The target is an FeS cluster biogenesis domain-containing protein from Halodesulfovibrio, or possibly one domain of it. Its binding site brings together the face of a helix, hydrophobic residues on neighboring strands, and a loop bearing a tyrosine. The binder is a nanobody (VHH). All structures and binding effects described here come from computation, not from experiment.

Target sequence: MFTVTKDARKSLDAHFEDRELASIRIYLAPGGCSGPNLALAMDEPNDDDTVLPADPYTFCINKELLDKTGALTVDIRYEGFVIESANPLGGGGGCSGCGGGCSS

Starting nanobody: QVQLQESGGGLVQAGGSLRLSCAASGNVDDILRRGWYRQAPGKEREFVAGILLDDTYYADSVKGRFTISRDNAKNTVYLQMNSLKPEDTAVYYCAALLYFEEENYWGQGTQVTVSS

The predicted pose of the binder on its target:
């Protein structure tokens, strides 16, 4: 199951109001302060991807990554876009000792 | 890319007020989030206030005293700081996060010093 929340849609609508729509990749970003997390980038689907439609937007994600995440929800919070997965990913709540001012 | 320029810092007595400004230039239409952070000597940079879409956010330590606002025509955000306390002494940084990026752009910082 793939869901894009109302607030996340509102943010995407604002960004793409005056622009050409582009495909949006969900990917596993390397460890920041919180450890590995899912993130968004503009990118075109390839043969190793599954396409996740959320009209008018098109998302893509690597097939093997999707098998690991399970169901996905794209939300937005003050820290930016947050992609929650049904299955826990590596990093397991990880950077509890991150005293540094992680960006976000 | 964006460039951020803070202004309005200075020395003020406890109980006083200051207004900080942060002007943005460059790819300003790509900005998702604007915010203010601060860093006191020997401490980590901490969140102060921010705007994302039409919502404002504040750290508990500044709620009721600080107000963030924006002027879209000038691509500028403001931090109105009232009832200032010595513990508000810090370098204040403005920040912007662009759509589909993971890290903030930062201004150079402006010193705020609150004397007792």
């Amino acid at each position: 199951m793939f869901t894009v929340t109302k607030d996340a849609r509102k943010s995407l609508d604002a960004h793409f109001e005056d622009r050409e729509l582009a495909s949006i990749r969900i990917y596993l970003a390397p460890g920041g302060c919180s450890g590995p997390n899912l993130a968004l980038a503009m990118d075109e689907p390839n043969d190793d991807d599954t396409v996740l439609p959320a009209d008018p937007y098109t998302f893509c994600i690597n097939k093997e990554l999707l098998d690991k995440t399970g169901a996905l929800t794209v939300d937005i919070r003050y820290e930016g876009f947050v992609i929650e997965s049904a299955n826990p990913l590596g990093g397991g709540g990880g950077c509890s000792g991150c005293g540094g001012g992680c960006s976000s | 890319q964006v460039q951020l320029q803070e202004s309005g810092g200075g020395l003020v007595q406890a109980g006083g007020s200051l207004r900080l400004s942060c002007a943005a230039s460059g790819n300003v239409d790509d900005i998702l989030r604007r915010g203010w952070y601060r860093q006191a000597p020997g401490k980590e940079r901490e969140f102060v206030a921010g705007i994302l879409l039409d919502d404002t956010y504040y750290a508990d330590s500044v709620k009721g005293r600080f107000t963030i606002s924006r002027d879209n025509a000038k691509n500028t955000v403001y931090l109105q700081m009232n009832s200032l306390k010595p513990e508000d002494t810090a370098v204040y940084y403005c920040a912007a996060l662009l759509y589909f990026e993971e890290e903030n752009y930062w201004g150079q910082g402006t010193q705020v010093t609150v004397s007792s």

At the outset, Y99 and F100 of the binder's CDR3 lie against the helix and strands. CDR1, CDR2 and framework residue F47 gather around target Y78, while binder D29 and D30 hold target R19. Each step makes one or more substitutions in the current lead, the best design up to that point, and is judged against it.

The first step is Y99V. The binder's tyrosine rests against target S11, H15 and F81 and hydrogen bonds to both the side chain and backbone of S11. Predicted binding is far weaker, and the variant cannot be placed reliably on the target. Valine is hydrophobic but short and branched, so it probably cannot span the space that the ring fills.

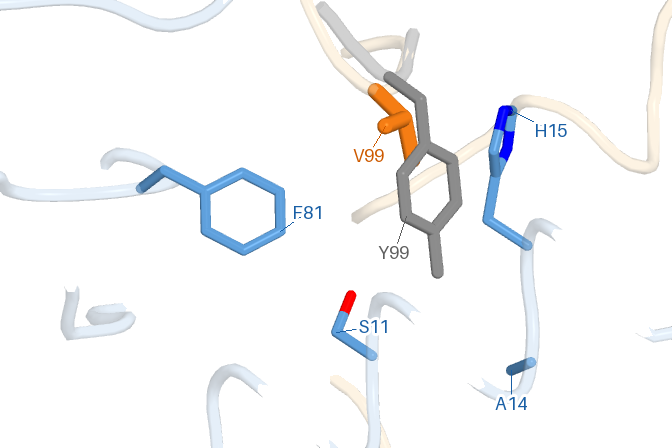
Y99V near target S11, A14, H15 and F81, with the old side chain gray, the new one orange and target residues blue. The close-ups each come from a single predicted structure, whose polar contacts are dashed; some don't hold up in repeat predictions, and the text doesn't count them.

Y99N exchanges the same ring, with its bonds to target S11, for a small amide. This also makes predicted binding much weaker, and no dependable arrangement of the complex emerges. Asparagine can form hydrogen bonds, but it likely lacks the reach and broad surface needed here.

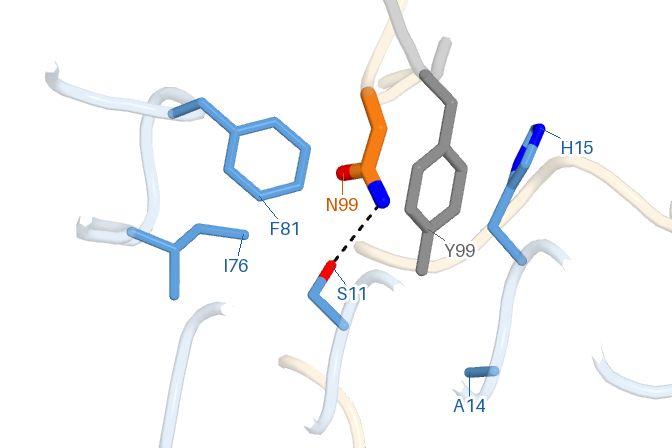
Y99N beside target S11, A14, H15, I76 and F81.

In CDR1, R34M replaces an arginine whose link to the target is a backbone hydrogen bond to Y78. Predicted binding is stronger, and R34M is carried forward. Methionine keeps that bond, while binder E102 gains contact with target A39 and binder R33 loses its bond to the target E79 backbone. The new side chain does not touch the target, so the benefit is probably indirect, perhaps through how the loops settle.

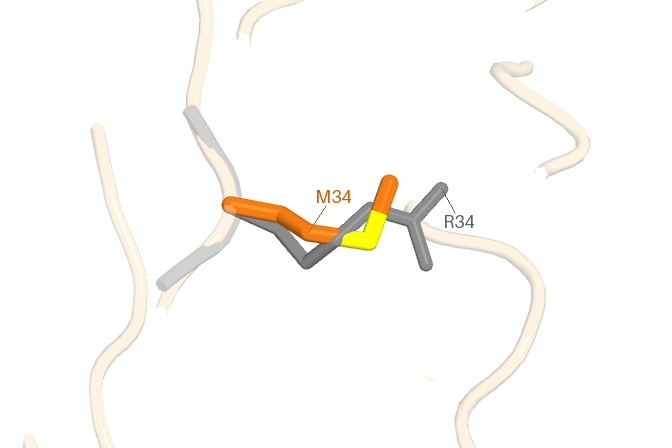
R34M, with no target residue close enough to be drawn.

The next step, L52E, changes a CDR2 leucine that lies against target I76 and Y78. The result is far weaker predicted binding. Glutamate still touches I76 and adds a hydrogen bond to target S11, but it leaves Y78, and binder M34, L53 and Y99 all lose interactions. A negative charge may be poorly tolerated in this spot, at a cost that the new bond does not repay.

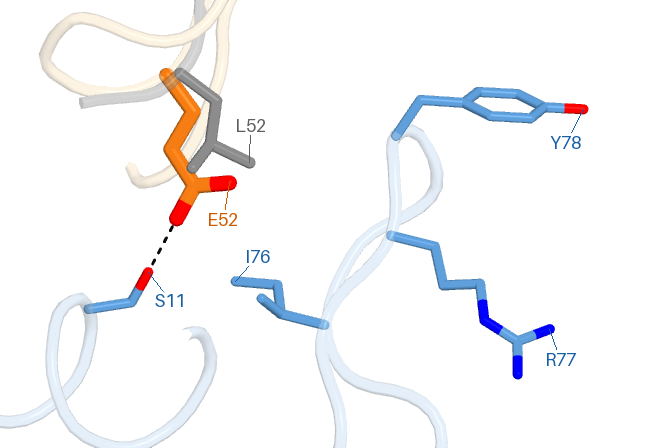
L52E among target S11, I76, R77 and Y78.

R33H alters a CDR1 arginine that leans on target Y78 and bonds to its backbone. Binding is predicted to be weaker. Histidine keeps both interactions and even adds a bond to the Y78 side chain, although binder E102 parts from target A39. The local contacts do not explain the decline.

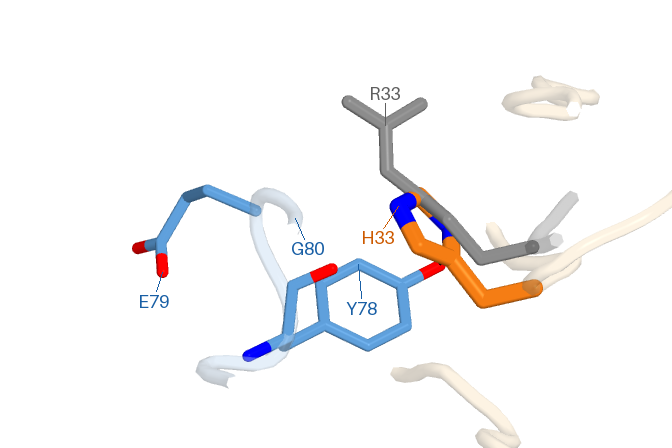
R33H next to target Y78, E79 and G80.

L52W + Y99F enlarges the leucine that touches target I76 and Y78 and removes the tyrosine hydroxyl near target S11. Predicted binding becomes much weaker, with no reliable placement of the nanobody. Crowding by tryptophan and the loss of hydrogen bonding are both plausible causes, and this step cannot separate them.

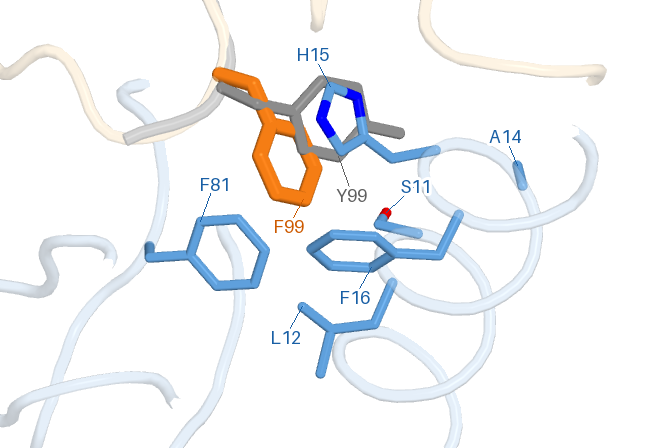
The Y99F substitution of this pair, with target S11, L12, A14, H15, F16 and F81.

L52R puts a long, positively charged side chain in place of the leucine beside target I76 and Y78. Predicted binding is stronger, so the current lead now carries R34M + L52R. Arginine keeps the I76 contact and bonds to target S11, while binder Y99 retains only its backbone bond to that serine. Binder R33 and G35 gain bonds to target E79 and Y78, respectively. Since glutamate also reaches S11 and I76, the difference may lie in charge: the target has acidic residues in this region, including E79.

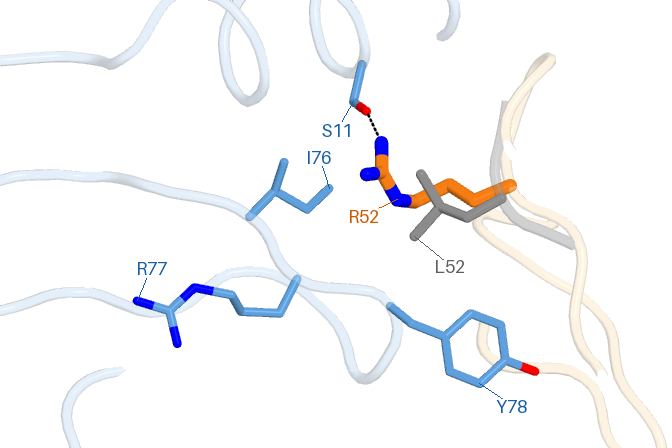
L52R among target S11, I76, R77 and Y78.

Y99F now comes alone, at a tyrosine that bonds to the target S11 backbone and touches S11, H15 and F81. It gives weaker predicted binding. Phenylalanine keeps those ring contacts but cannot make the bond, and binder F100 slips away from target H15. The hydroxyl therefore seems to help seat CDR3 on the helix.

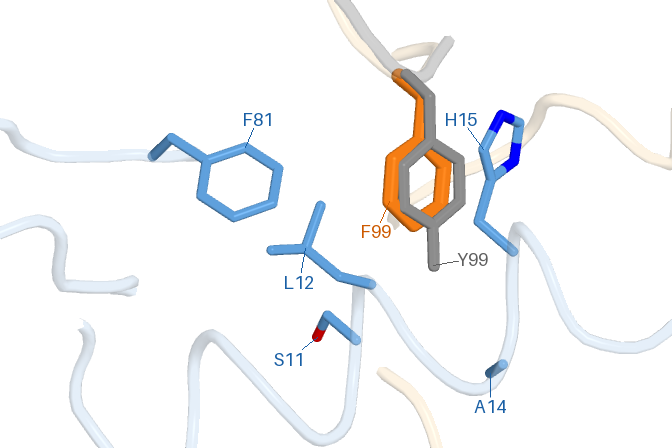
Y99F facing target S11, L12, A14, H15 and F81.

D54E + E102P combines a change at a CDR2 aspartate that has no lasting target contact with one at a CDR3 glutamate that touches target A39. Predicted binding is far weaker. Neither new residue engages the target steadily. Proline restricts the backbone and may distort CDR3, although a contribution from D54E cannot be excluded.

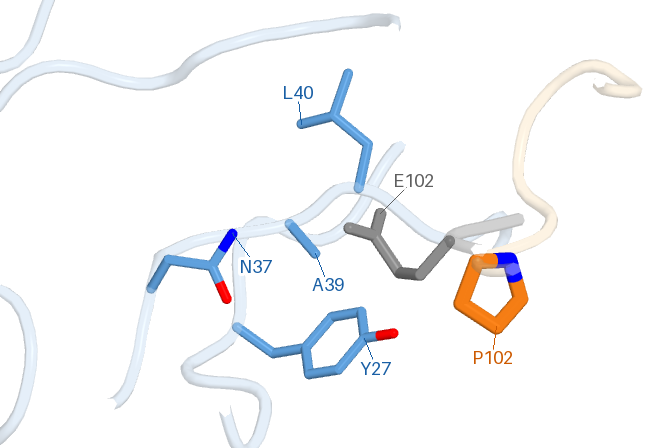
The E102P substitution of this pair, with target Y27, N37, A39 and L40.

With Y57H, a CDR2 tyrosine lying against target Y78 becomes a smaller, more polar ring. The variant is predicted to bind more weakly. Histidine still meets Y78, but the backbone bonds from binder M34 and G35 to that residue disappear. The larger ring may hold Y78 in a better position for its other partners.

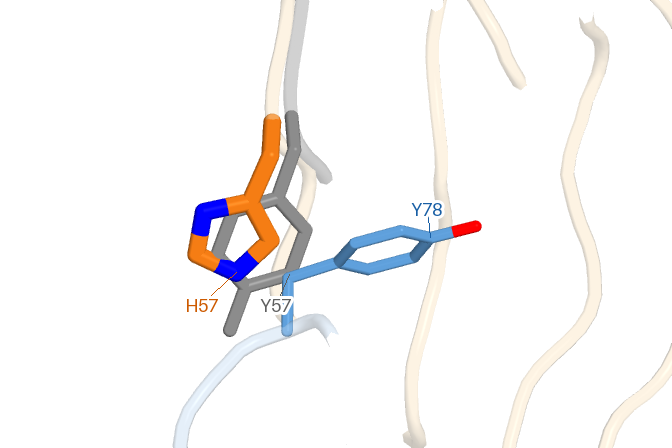
Y57H alongside target Y78.

Y99W tries a larger ring where tyrosine contacts target S11, H15 and F81 and bonds to the S11 backbone. Much weaker predicted binding follows. Tryptophan adds contact with target L12 but loses the bond, and binder F100 loses touch with L12 and H15. In this lead, the extra bulk appears to come at its neighbor's expense.

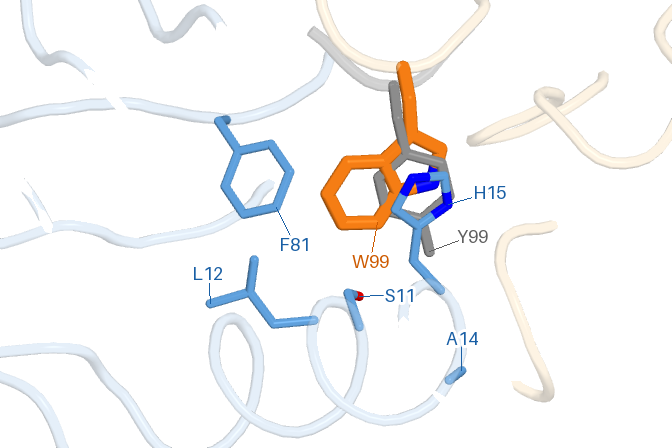
Y99W facing target S11, L12, A14, H15 and F81.

L53Q + Y99S makes two helix-facing residues more polar: the leucine, which now touches target K10, and the tyrosine against target S11, H15 and F81. Predicted binding is far weaker, and the complex has no trustworthy modelled geometry. Loss of the ring is a likely cause, given the valine and asparagine results, but the effect of L53Q is not isolated.

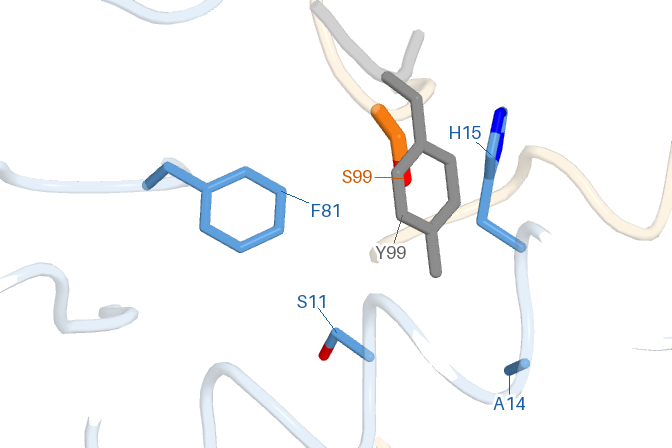
The Y99S substitution of this pair, with target S11, A14, H15 and F81.

R33N + G50V acts around the target's tyrosine loop. Binder R33 lies along Y78 and E79 and bonds to their backbones, whereas G50 only grazes Y78. Together the substitutions make predicted binding stronger, and both join the current lead. Asparagine keeps the Y78 backbone bond, and valine supplies a hydrophobic surface against Y78. Binder M34 and G35 lose their bonds to that residue, but R52 gains one to the target R77 backbone, E102 bonds to target N37, and D55 forms a salt bridge with target K10. The pair seems to reseat the wider interface, and neither substitution can be credited alone.

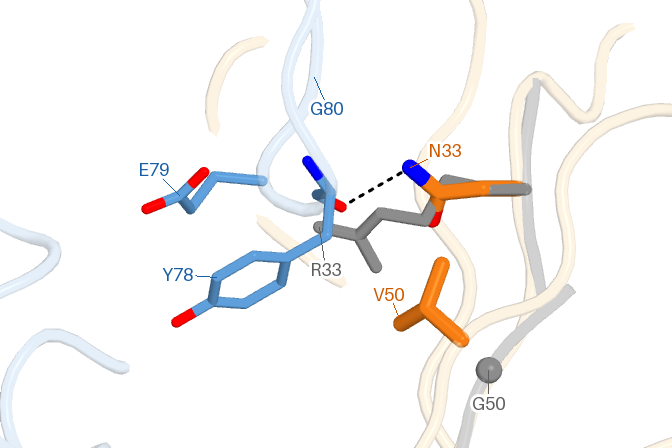
R33N + G50V around target Y78, E79 and G80.

In D30W + F100Y, the aspartate being replaced forms a salt bridge with target R19, and the phenylalanine nestles among target L12, H15, F16, L40 and M42. Predicted binding comes out weaker. Tryptophan touches target H15, R19 and M42 but cannot pair charges. Tyrosine bonds to H15 and meets A41 while leaving L12 and F16, and binder R52 loses its bond to target S11. Either the missing salt bridge or a hydroxyl in a hydrophobic pocket could be responsible.

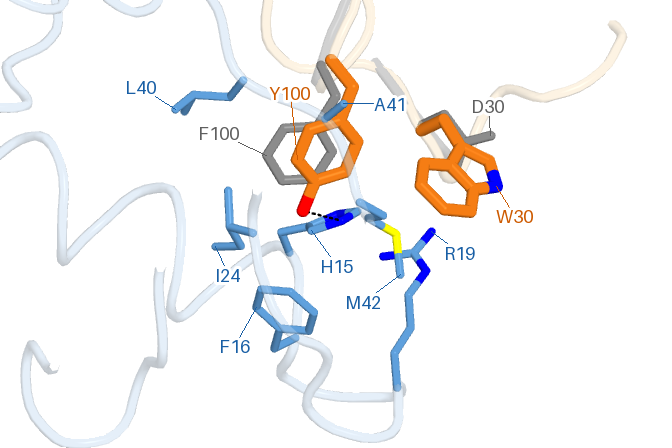
D30W + F100Y with target H15, F16, R19, I24, L40, A41 and M42.

L32I swaps a CDR1 leucine resting on target I76 and F81 for its isomer. Binding is predicted to be far weaker. Isoleucine touches the same residues, yet CDR2 loses the R52 bond to target S11, the L53 contact with target A14 and the D55 salt bridge to target K10. Branching closer to the backbone may shift the binder enough to loosen its hold on the helix.

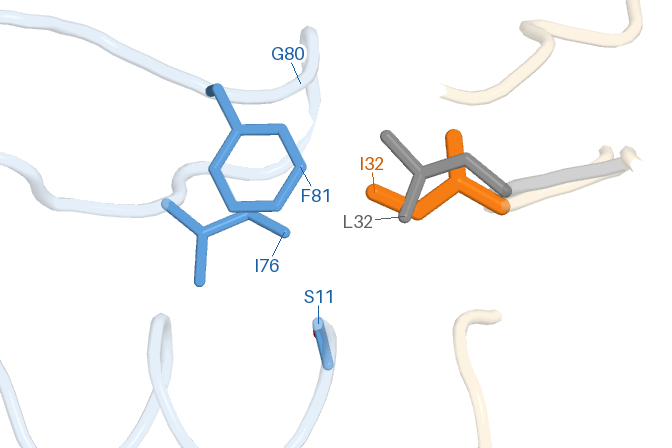
L32I near target S11, I76, G80 and F81.

N33H + Y99W changes two residues that bond to the target backbone, the asparagine at Y78 and the tyrosine at S11. Predicted binding is essentially unchanged, and the current lead stays. Histidine only brushes the loop, while tryptophan contacts target S11, L12, H15 and F81 and bonds to H15. Binder V50, R52 and F100 each give up an interaction, though F100 gains target A41. Both new residues fared poorly alone in earlier leads, so their effects appear to depend on their surroundings, with the H15 bond perhaps compensating here.

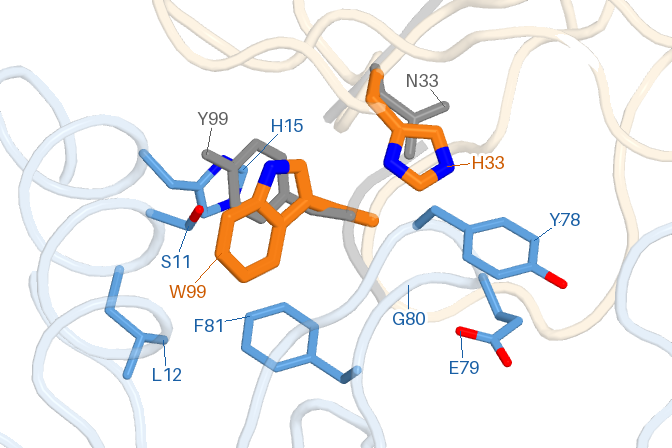
N33H + Y99W with target S11, L12, H15, Y78, E79, G80 and F81.

V50I + L97G enlarges the valine against target Y78 and removes a CDR3 side chain that skims target E79 and G80. This step yields weaker predicted binding. Isoleucine still meets Y78, glycine has no steady partner, and binder R52 and D55 lose their links to target S11 and K10. Added bulk at position 50 or a more flexible CDR3 could account for it.

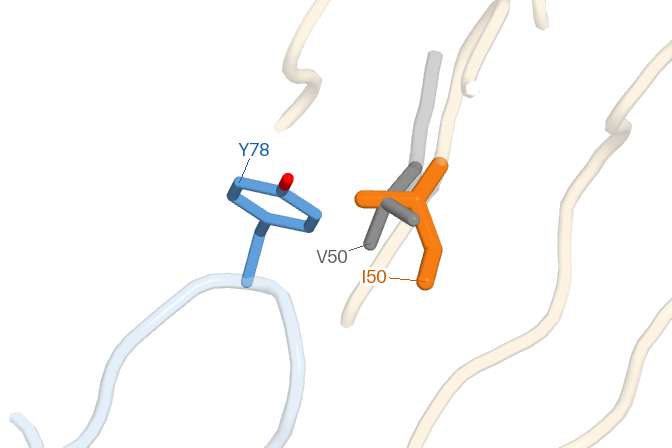
The V50I substitution of this pair, beside target Y78.

L97I changes only that leucine, at the fringe of target E79 and G80. Predicted binding is much weaker. Isoleucine makes fuller contact with E79, and binder L32 and F100 gain contacts with target G80 and A41, but binder E102 loses its bond to target N37. A change in CDR3 shape is possible, though the contacts hardly explain so large an effect.

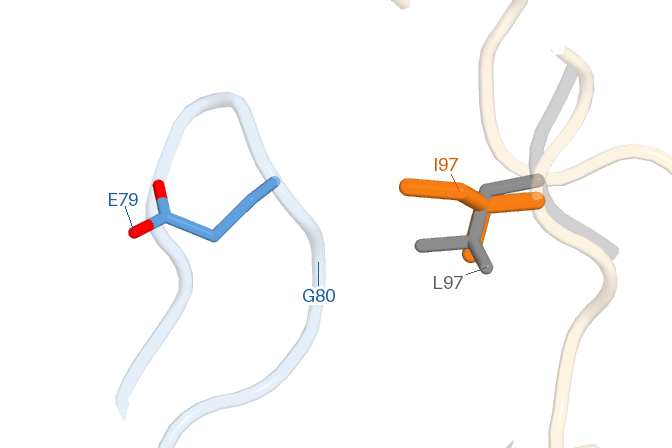
L97I next to target E79 and G80.

R52V shortens the arginine that touches target I76 and bonds to S11 and the R77 backbone. The prediction is for far weaker binding. Valine scarcely reaches S11 or I76, binder D55 ends up near the like-charged target D7, and binder E102 loses its bond to target N37. Arginine probably provides both the length to bridge helix and loop and a charge that suits the acidic surroundings.

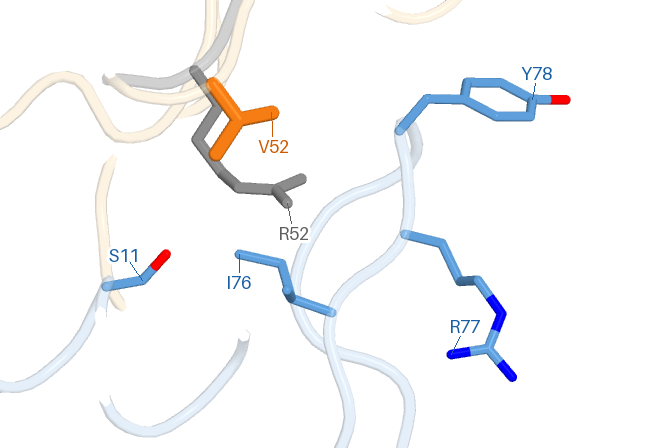
R52V among target S11, I76, R77 and Y78.

The best design overall carries R33N + R34M + G50V + L52R. Its predicted binding is far stronger than that of the starting nanobody, and its interface is modelled with confidence.

Final nanobody: QVQLQESGGGLVQAGGSLRLSCAASGNVDDILNMGWYRQAPGKEREFVAVIRLDDTYYADSVKGRFTISRDNAKNTVYLQMNSLKPEDTAVYYCAALLYFEEENYWGQGTQVTVSS

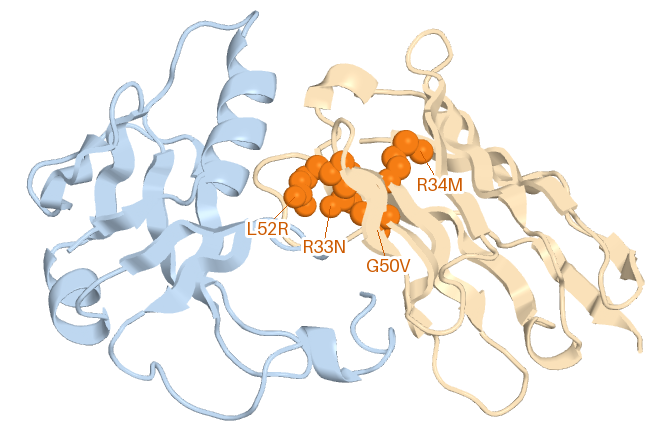
The final complex, with the target pale blue, the binder pale orange and the side chains that differ from the start shown as orange spheres.

Against this target, the predictions favor a binder that grips the helix and the Y78 loop together. On the helix side, they favor an aromatic ring at binder position 99, preferably tyrosine, which can bond to the target S11 backbone; tryptophan breaks even only alongside N33H in the later lead. Binder F100 fills the adjacent hydrophobic pocket and D30 pairs with target R19, although these two are only changed together. Leucine is preferred over isoleucine at position 32, against target I76 and F81. At position 52, arginine links helix and loop and does better than leucine, glutamate or valine.

Around target Y78, the favored arrangement has binder F47 and Y57 as aromatic partners, with the N33 and V50 pair providing a backbone bond and a hydrophobic contact. Methionine at 34 seems to help indirectly, and binder D55 and E102 add polar links to target K10 and N37. The predictions disfavor small side chains at 99, a negative charge or short side chain at 52, histidine at 57, and isoleucine at 32 or 97. They also caution against judging a substitution by its new contacts, since a local gain here often comes with a loss elsewhere in the interface.